# Shaping a minibinder against a DUF1801 protein

Our starting design is a helical minibinder of 94 residues, set against a DUF1801 domain-containing protein from Acidobacteriota. Every structure here is computed rather than measured, as is every verdict on whether binding rises, falls or holds.

Target: MKMKKYGSFDEYLADQSPKNRSIIRTLRTFVKRVAPGLRESVKWGNGCWVMGKVPVAYVYSAPKYVQFGFFRGAGLKDPQEILEGTGQYVRHIKVHKASDIDEDAFRALLRQAAR

Starting binder: MKSKKEKEKELREALAIVAEILSGFMKDYSLEEKVEELKNQSVEDLRELLSAMKGKPGPEEEAKELHKEIQKKSEDEVLEELLKAEDFLEVFFN

Backbone model:
């Protein structure tokens, strides 16, 4: 069993469930608005955002939610304590529907990650 | 300047970092399948994984050395190294 490879973020997006696709589209619009300097990419089977040559954030499509994640999430200031994860580095937010996206909190995290 | 043991420790730490990211994108996969995918990473793939964790472009020389060490080891040997950091593996993206 091998990790899927996609040629573009659009190809990755088209392969997701209709519900998760809608969430990921909302996150794409949000990231474009908040951090326009990030480039969309597909890495490790999932959608990613890259600053230069450095991956910064990602989406991971689970059956019932989308993870919006940060590769260096453990170092982000998170006063509202919305980040999940227990690894040394990676943290994420579980997004079950587009209305779960708290733009103020998500913006604060994304701006730290993208600097 | 660095001893052989210090270099081995650094390579093990780099391996564990790379495994954290990959395992997070493979939550439904067995440990053996995750190790197989780790061994399938190219030098460029490893450099990008290191970049994600370092927050800056990963050195090509470090990625080449990590790739070489991973390729020297069987899948069982790679799994054994990762199991030495079992606390680390239990926290992948969950």
């Amino acid at each position: 069993m091998k990790m899927k490879k996609y040629g573009s973020f659009d190809e990755y997006l088209a392969d997701q469930s209709p519900k998760n696709r809608s969430i990921i589209r909302t996150l794409r619009t949000f990231v474009k608005r908040v951090a326009p300097g990030l480039r969309e990419s597909v890495k490790w089977g999932n959608g990613c955002w890259v600053m230069g040559k450095v991956p910064v954030a990602y989406v991971y499509s689970a059956p019932k939610y989308v993870q919006f994640g940060f590769f260096r999430g453990a170092g982000l200031k998170d006063p509202q304590e919305i980040l999940e994860g227990t690894g040394q580095y990676v943290r994420h937010i579980k997004v079950h529907k587009a209305s779960d996206i708290d733009e103020d909190a998500f913006r604060a995290l994304l701006r730290q990650a993208a600097r | 300047m660095k001893s052989k043991k210090e270099k081995e420790k650094e390579l093990r730490e780099a391996l564990a970092i790379v495994a954290e990211i990959l395992s997070g994108f493979m939550k439904d996969y067995s440990l053996e399948e995750k190790v197989e995918e780790l061994k399938n990473q190219s030098v460029e793939d490893l450099r990008e994984l290191l970049s994600a964790m370092k927050g800056k472009p990963g050195p090509e020389e470090e990625a080449k050395e990590l790739h070489k060490e991973i390729q020297k080891k069987s899948e069982d040997e790679v799994l054994e190294e990762l199991l030495k950091a079992e606390d680390f593996l239990e926290v992948f993206f969950n």

The binder's first helix lies across the target's aromatic residues W44, Y58, F71 and Y89, and its E20 hydrogen-bonds to the backbone of the target's Q88, Y89 and V90. The following loop and second helix meet the target's M1 and M3. The third helix runs past the target's W44, P55 and F71, with binder E48 forming a salt bridge to target K43.

Each step makes one or more substitutions in the baseline, the best design so far, and is compared with it.

## 1. A52L

How would binding shift if the binder took on A52L? It would likely weaken.

Binder A52, in the third helix, rests against the target's P55 and F71. With leucine, the complex cannot be modelled with confidence. The space probably suits a methyl group and little more.

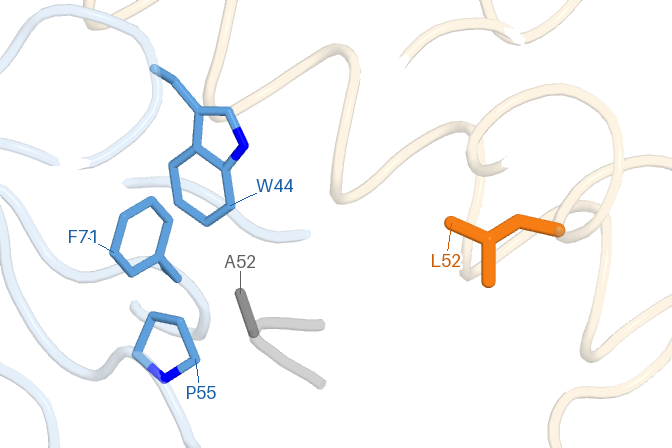
A52L laid onto the earlier pose beside target W44, P55 and F71, with the old side chain gray, the new one orange and target residues blue. Throughout, dashed lines are the polar contacts of just the one model drawn; the description keeps to bonds found in a majority of the models.

## 2. S51E

If S51E were made, would you expect a stronger or weaker binder? Weaker, by prediction.

Third-helix S51 only grazes the target's K53, V54 and P55. Glutamate also brushes target R72, but forms no salt bridge with either positive residue. Meanwhile, binder I21 loses target F71 and binder F88 loses target Q88, suggesting a disturbed fit.

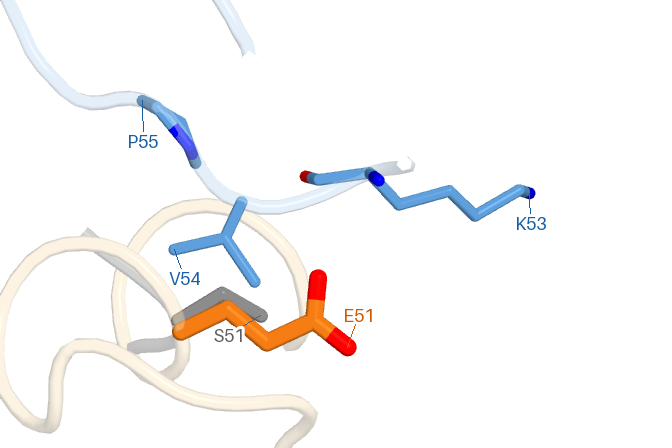
S51E beside target K53, V54 and P55.

## 3. E33K, Q41N and D45T

Suppose E33K, Q41N and D45T were present. Would this be a poorer binder? Yes, it is predicted to be poorer.

In the binder's second helix, E33 lies against target M1, while loop residue Q41 and third-helix D45 skim target W44. The variant has no reliable placement. It reverses one charge, removes another and shortens an amide side chain, and we cannot separate those effects.

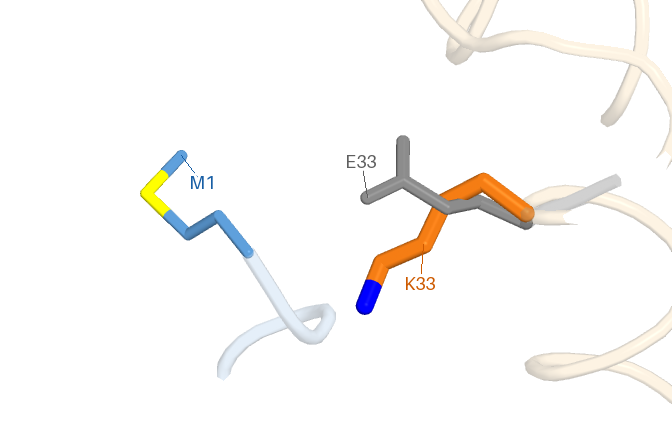
E33K beside target M1.

## 4. S51P

Compared with the baseline, does the S51P version bind better? No, predicted binding declines.

Serine's light touch on the target's K53, V54 and P55 gives way to an uncertain complex. Proline lacks the backbone NH that helices use for hydrogen bonding, so it may distort the turn carrying binder A52.

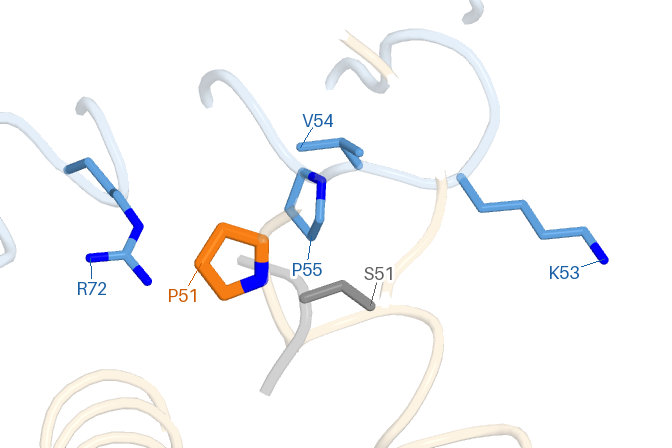
S51P beside target K53, V54, P55 and R72.

## 5. V91I

Is V91I likely to make the binder stickier? No, binding is likely unchanged.

V91, in the binder's fifth helix, touches target G87. Isoleucine keeps no consistent contact, while binder S51 settles against target V54. The G87 contact seems to matter little, and we keep valine.

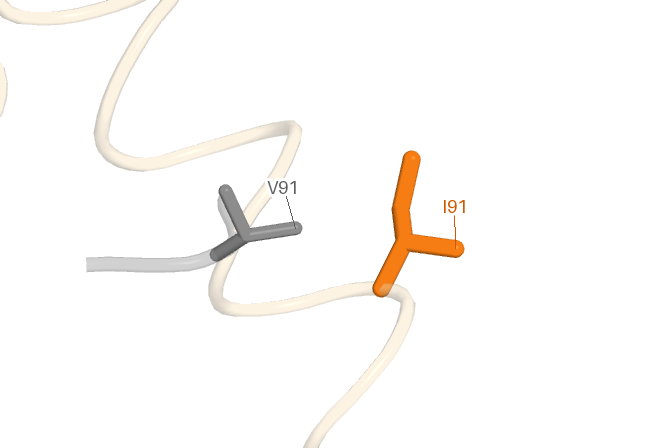
V91I, with the old binder laid onto the new pose and no target residue close enough to draw.

## 6. I17V and L49F

What is your call on I17V with L49F: keep, cut or indifferent? Keep; predicted binding improves.

In the binder's first helix, the smaller valine still meets target Y89. In the third, phenylalanine takes over leucine's contact with target W44, offering one aromatic ring to another. Binder L22 loses W44 and binder M53 loses Y89, so the contacts alone do not explain the gain. Neither substitution can claim sole credit, and both enter the baseline.

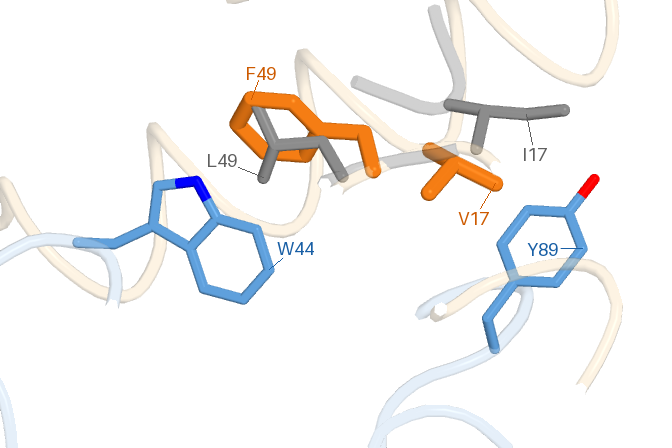
I17V and L49F with target W44 and Y89.

## 7. E37R

What would E37R do to binding? It would likely weaken it.

Second-helix E37 lies against target M3, whereas arginine only skims K2 and M3. Binder R47 also ends up near the like-charged target K53, and binder F25 loses a contact with target Y60. Added positive charge may be unwelcome beside these lysines.

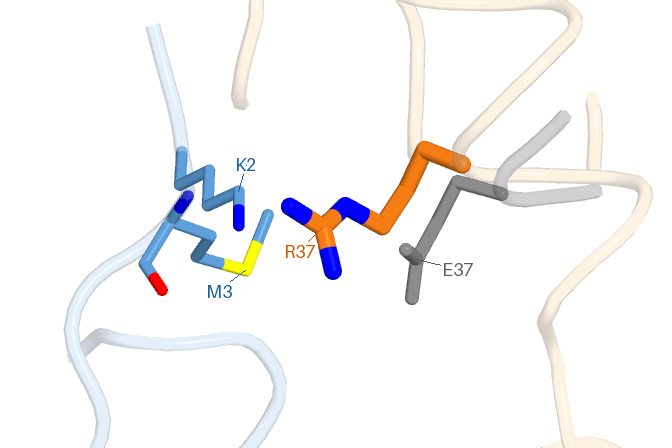
E37R beside target K2 and M3.

## 8. G55D

Would G55D give a stronger or weaker binder? A much weaker one, by prediction.

G55, in the loop after the binder's third helix, sits lightly by the target's V54 and R72. Aspartate could in principle pair with that arginine, yet no dependable complex emerges. The loop may need glycine's tiny size or its unusual backbone freedom.

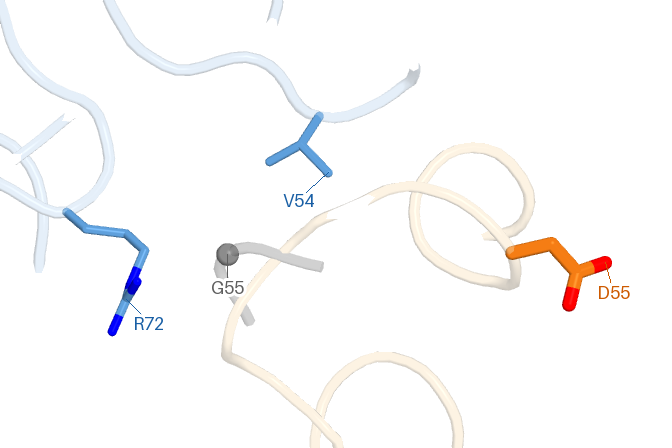
G55D laid onto the earlier pose beside target V54 and R72.

## 9. E20M

Suppose the binder carried E20M. Would it be poorer? Yes, far poorer in the prediction.

Binder E20 nestles along the target loop from G87 to V90, hydrogen-bonding to its backbone. Methionine has similar reach but no carboxylate, and it finds no lasting contact. The binder shifts, and its I21 leaves target W44 and F71, although its M53 regains target Y89. Those hydrogen bonds probably hold the first helix in position.

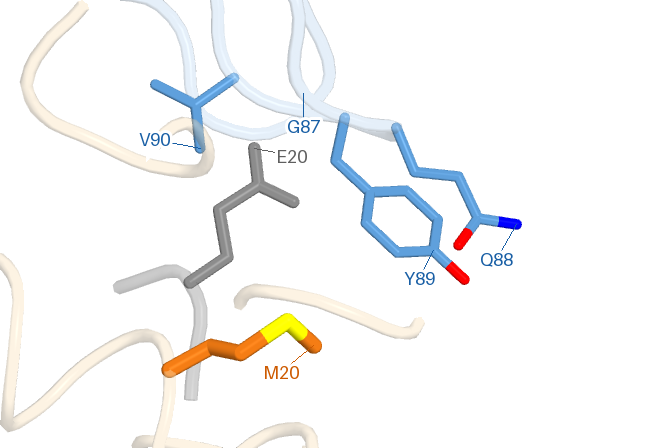
E20M beside target G87, Q88, Y89 and V90.

## 10. N94Y

Does the N94Y version improve on the baseline? No, computed binding is on a par.

The binder's last residue, N94, just grazes the target's K94, and tyrosine finds no regular partner. Binder K54 gains a backbone hydrogen bond to target R72, while binder Y29 loses its hold on target K2. These changes may offset each other, and the baseline stands.

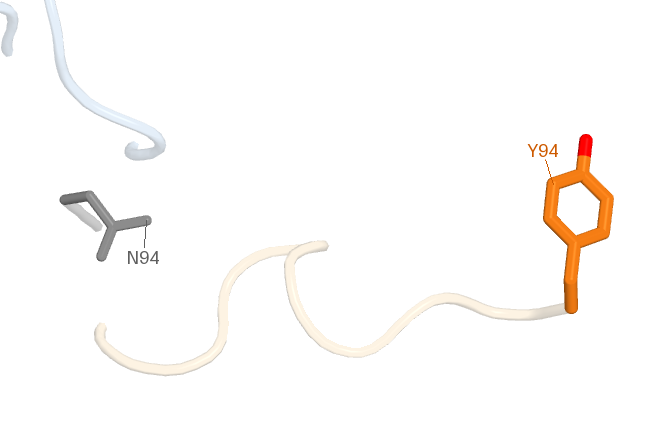
N94Y, with the old binder laid onto the new pose and no target residue near enough to show.

## 11. E20T, E33F and F93L

Are E20T, E33F and F93L likely to make the binder stickier? No, likely far less sticky.

Threonine at binder position 20 loses the target's G87–V90 loop. F33 trades glutamate's hydrogen bond to the target M1 backbone for packing against M1 and K2, and fifth-helix position 93 has no stable contact either way. The binder shifts, and its F25 leaves target Y60. Given step 9, losing E20 is the leading suspect, though it is not isolated here.

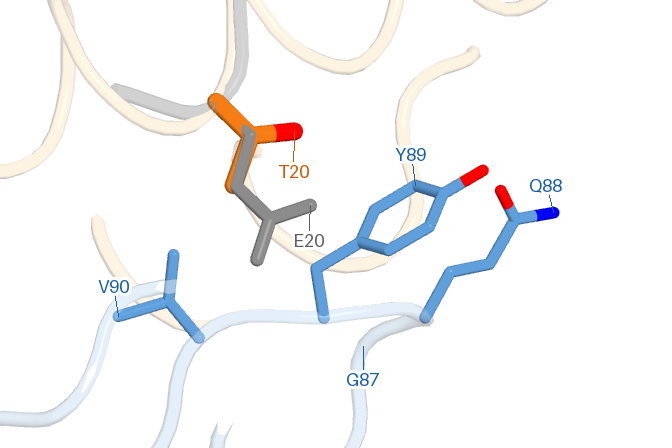
E20T beside target G87, Q88, Y89 and V90.

## 12. M26Q and L83K

Keep, cut or indifferent on M26Q with L83K? Cut; predicted binding worsens.

Binder loop residue 26 still touches target M3, but a polar amide is probably a poorer partner for methionine. Fifth-helix position 83 has no sustained target contact before or after, so lysine could be acting through the binder's own fold. Either may be responsible, and binder M53 regaining target Y89 does not compensate.

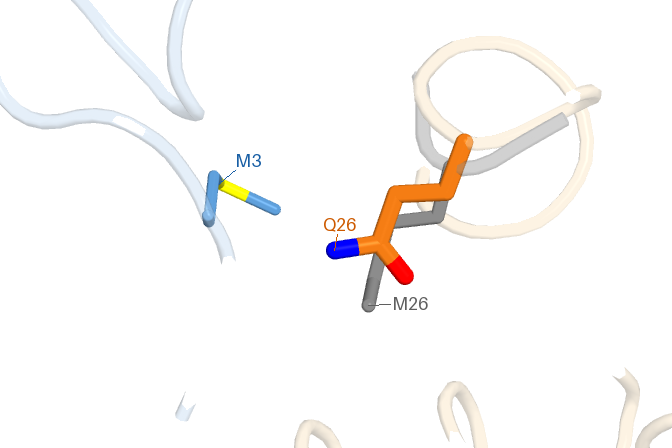
M26Q beside target M3.

## 13. E48R

How would binding respond to E48R? It would likely weaken sharply.

Third-helix E48 forms the salt bridge with target K43. Arginine puts a positive charge beside that lysine, presumably turning attraction into repulsion. Binder M53 again reaches target Y89, without rescuing the design.

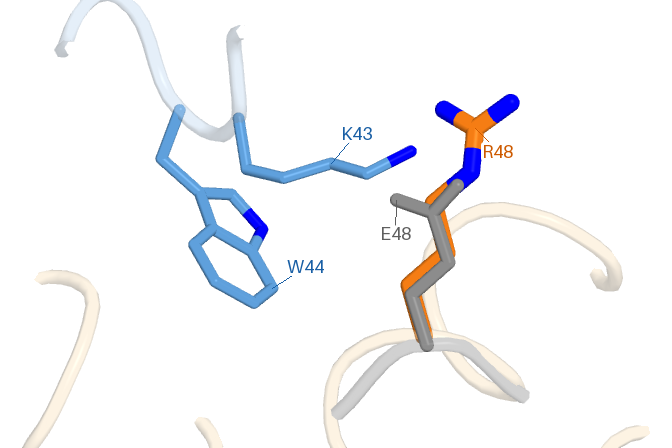
E48R beside target K43 and W44.

## 14. Y29F and G55L

If Y29F and G55L were made, would the binder be stronger or weaker? Much weaker, by prediction.

Binder loop residue Y29 lies on the target's M1 and K2 and hydrogen-bonds to the K2 backbone. Phenylalanine removes its hydroxyl, while leucine adds bulk near target V54 and R72. The complex has no trustworthy arrangement. Step 8 casts suspicion on replacing G55, but this pair cannot settle the matter.

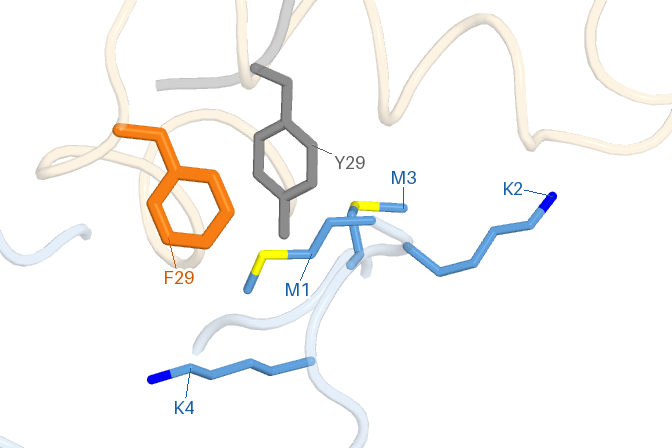
Y29F laid onto the earlier pose beside target M1, K2, M3 and K4.

## 15. M53A

Suppose M53A were present. Would this be a poorer binder? No, it is predicted to be better.

In the baseline, third-helix M53 only brushes target R72. Alanine, though smaller, sits against target Y89. Methionine reached Y89 in several weaker variants, so that contact alone is no explanation. More plausibly, a compact side chain that favors helices lets the surfaces settle together. A53 joins the baseline.

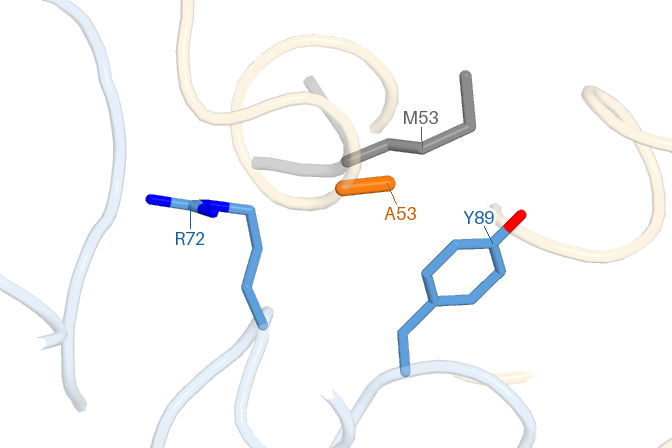
M53A with target R72 and Y89.

## 16. G24T, Y29F and F49L

Does the version with G24T, Y29F and F49L outdo the baseline? Yes, predicted binding improves.

First-helix G24 hardly reaches target Y60, whereas threonine lies against Y58. F29 keeps tyrosine's packing on target M1, K2 and M3 without the hydrogen bond, and the restored L49 still meets target W44. Binder L22 gains M3 and W44, binder I21 trades W44 for Y89, and binder E20 lets go of V90.

Better hydrophobic packing may explain the gain, and all three substitutions carry forward with shared credit. Y29F is evidently tolerable here, which points further toward G55L in step 14.

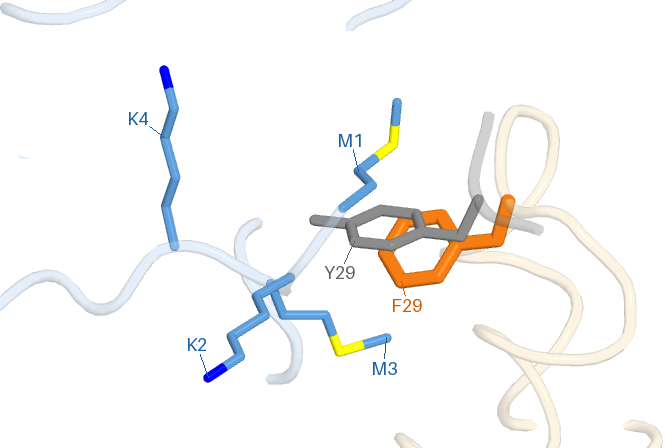
Y29F beside target M1, K2, M3 and K4.

## 17. M26D

Is M26D likely to make the binder stickier? No, likely much less sticky.

Binder M26 lies against target M3, and with aspartate the binder cannot be placed reliably. A short, charged side chain probably serves this greasy contact badly, in line with the glutamine variant in step 12.

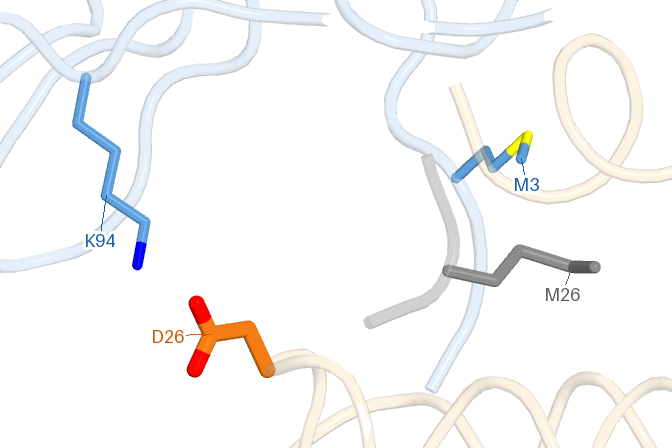
M26D laid onto the earlier pose with target M3 and K94.

## 18. F25L and G55E

Your call on F25L with G55E: keep, cut or indifferent? Cut; predicted binding worsens greatly.

First-helix F25 spans the target's W44, N46, Y58 and F71, while leucine reaches only Y58 and Y60. E55 finds no stable partner. The binder shifts, its I21, L22 and T24 losing target Y89, M3 and Y58 respectively, although its E20 recovers V90. Losing either the ring or the glycine could account for this.

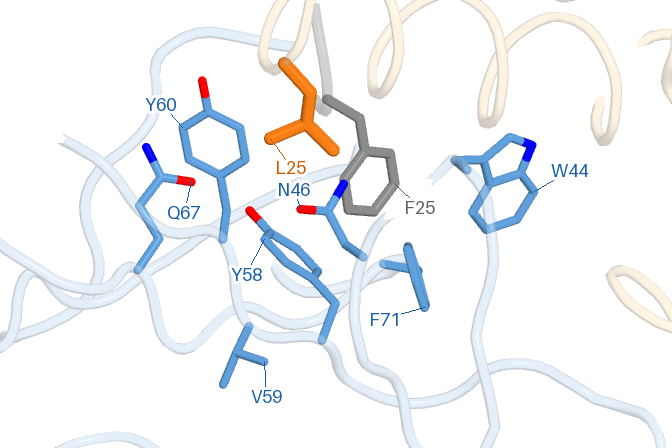
F25L among target W44, N46, Y58, V59, Y60, Q67 and F71.

## 19. F25I, E33Q and E37A

Which way would binding move with F25I, E33Q and E37A? It would likely fall steeply.

Isoleucine at binder position 25 keeps target W44 and Y58 but loses N46 and F71. Q33 gives up the hydrogen bond to target M1, and A37 scarcely reaches target M3. Binder T24 moves from target Y58 to V90, binder D28 moves from M1 to Y60, and binder L22 loses M3. Both the aromatic patch and the N-terminus appear less well held, so the blame cannot be assigned to one substitution.

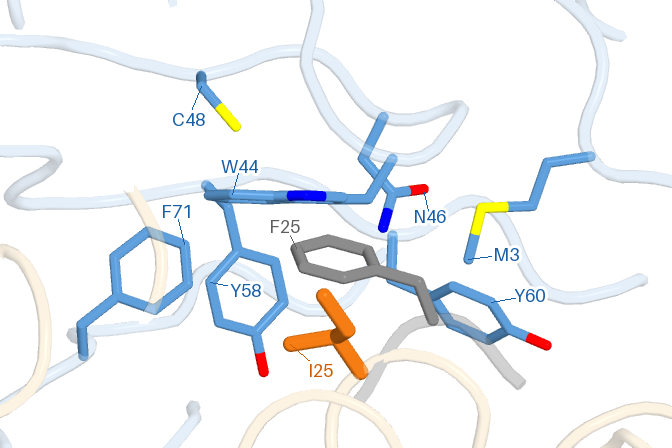
F25I among target M3, W44, N46, C48, Y58, Y60 and F71.

## What this target wants

The best design comes from step 16. It carries I17V, G24T, Y29F and M53A, with position 49 back at leucine. Its interface is modelled with confidence, and it is predicted to bind far better than the starting design.

Final binder: MKSKKEKEKELREALAVVAEILSTFMKDFSLEEKVEELKNQSVEDLRELLSAAKGKPGPEEEAKELHKEIQKKSEDEVLEELLKAEDFLEVFFN

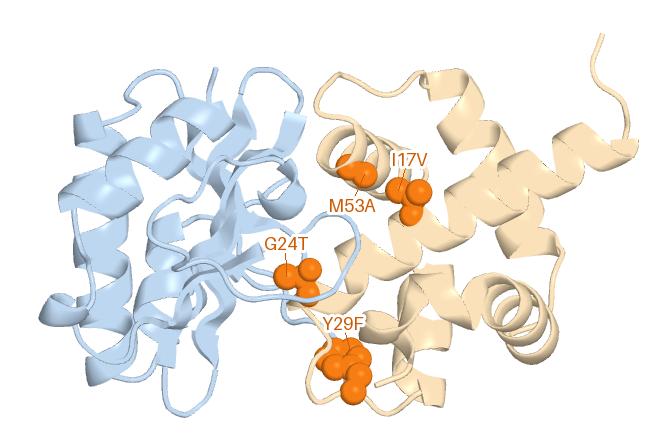
The final complex, with the target pale blue, the binder pale orange and side chains that differ from the start as orange spheres.

The predictions favor two glutamate anchors on the binder: E20 for the backbone of the target's Q88 and Y89, and E48 for the target's K43. They also favor a hydrophobic center, with binder V17, I21, L22, T24, F25 and L49 covering the target's aromatic residues. F25 looks worth keeping aromatic, although it was only replaced alongside other substitutions.

At the target's N-terminus, the favored binder offers a nonpolar M26 and a ring at position 29, backed by E33 and E37. Near the target's V54, P55, F71, R72 and Y89, it stays small, with S51, A52, A53 and G55. Binder positions 91 and 94 made little difference in the substitutions tried.

The predictions argue against losing either anchor, putting positive charge near the target's lysines, making position 26 polar, placing proline at 51, or enlarging the small residues around the end of the third helix.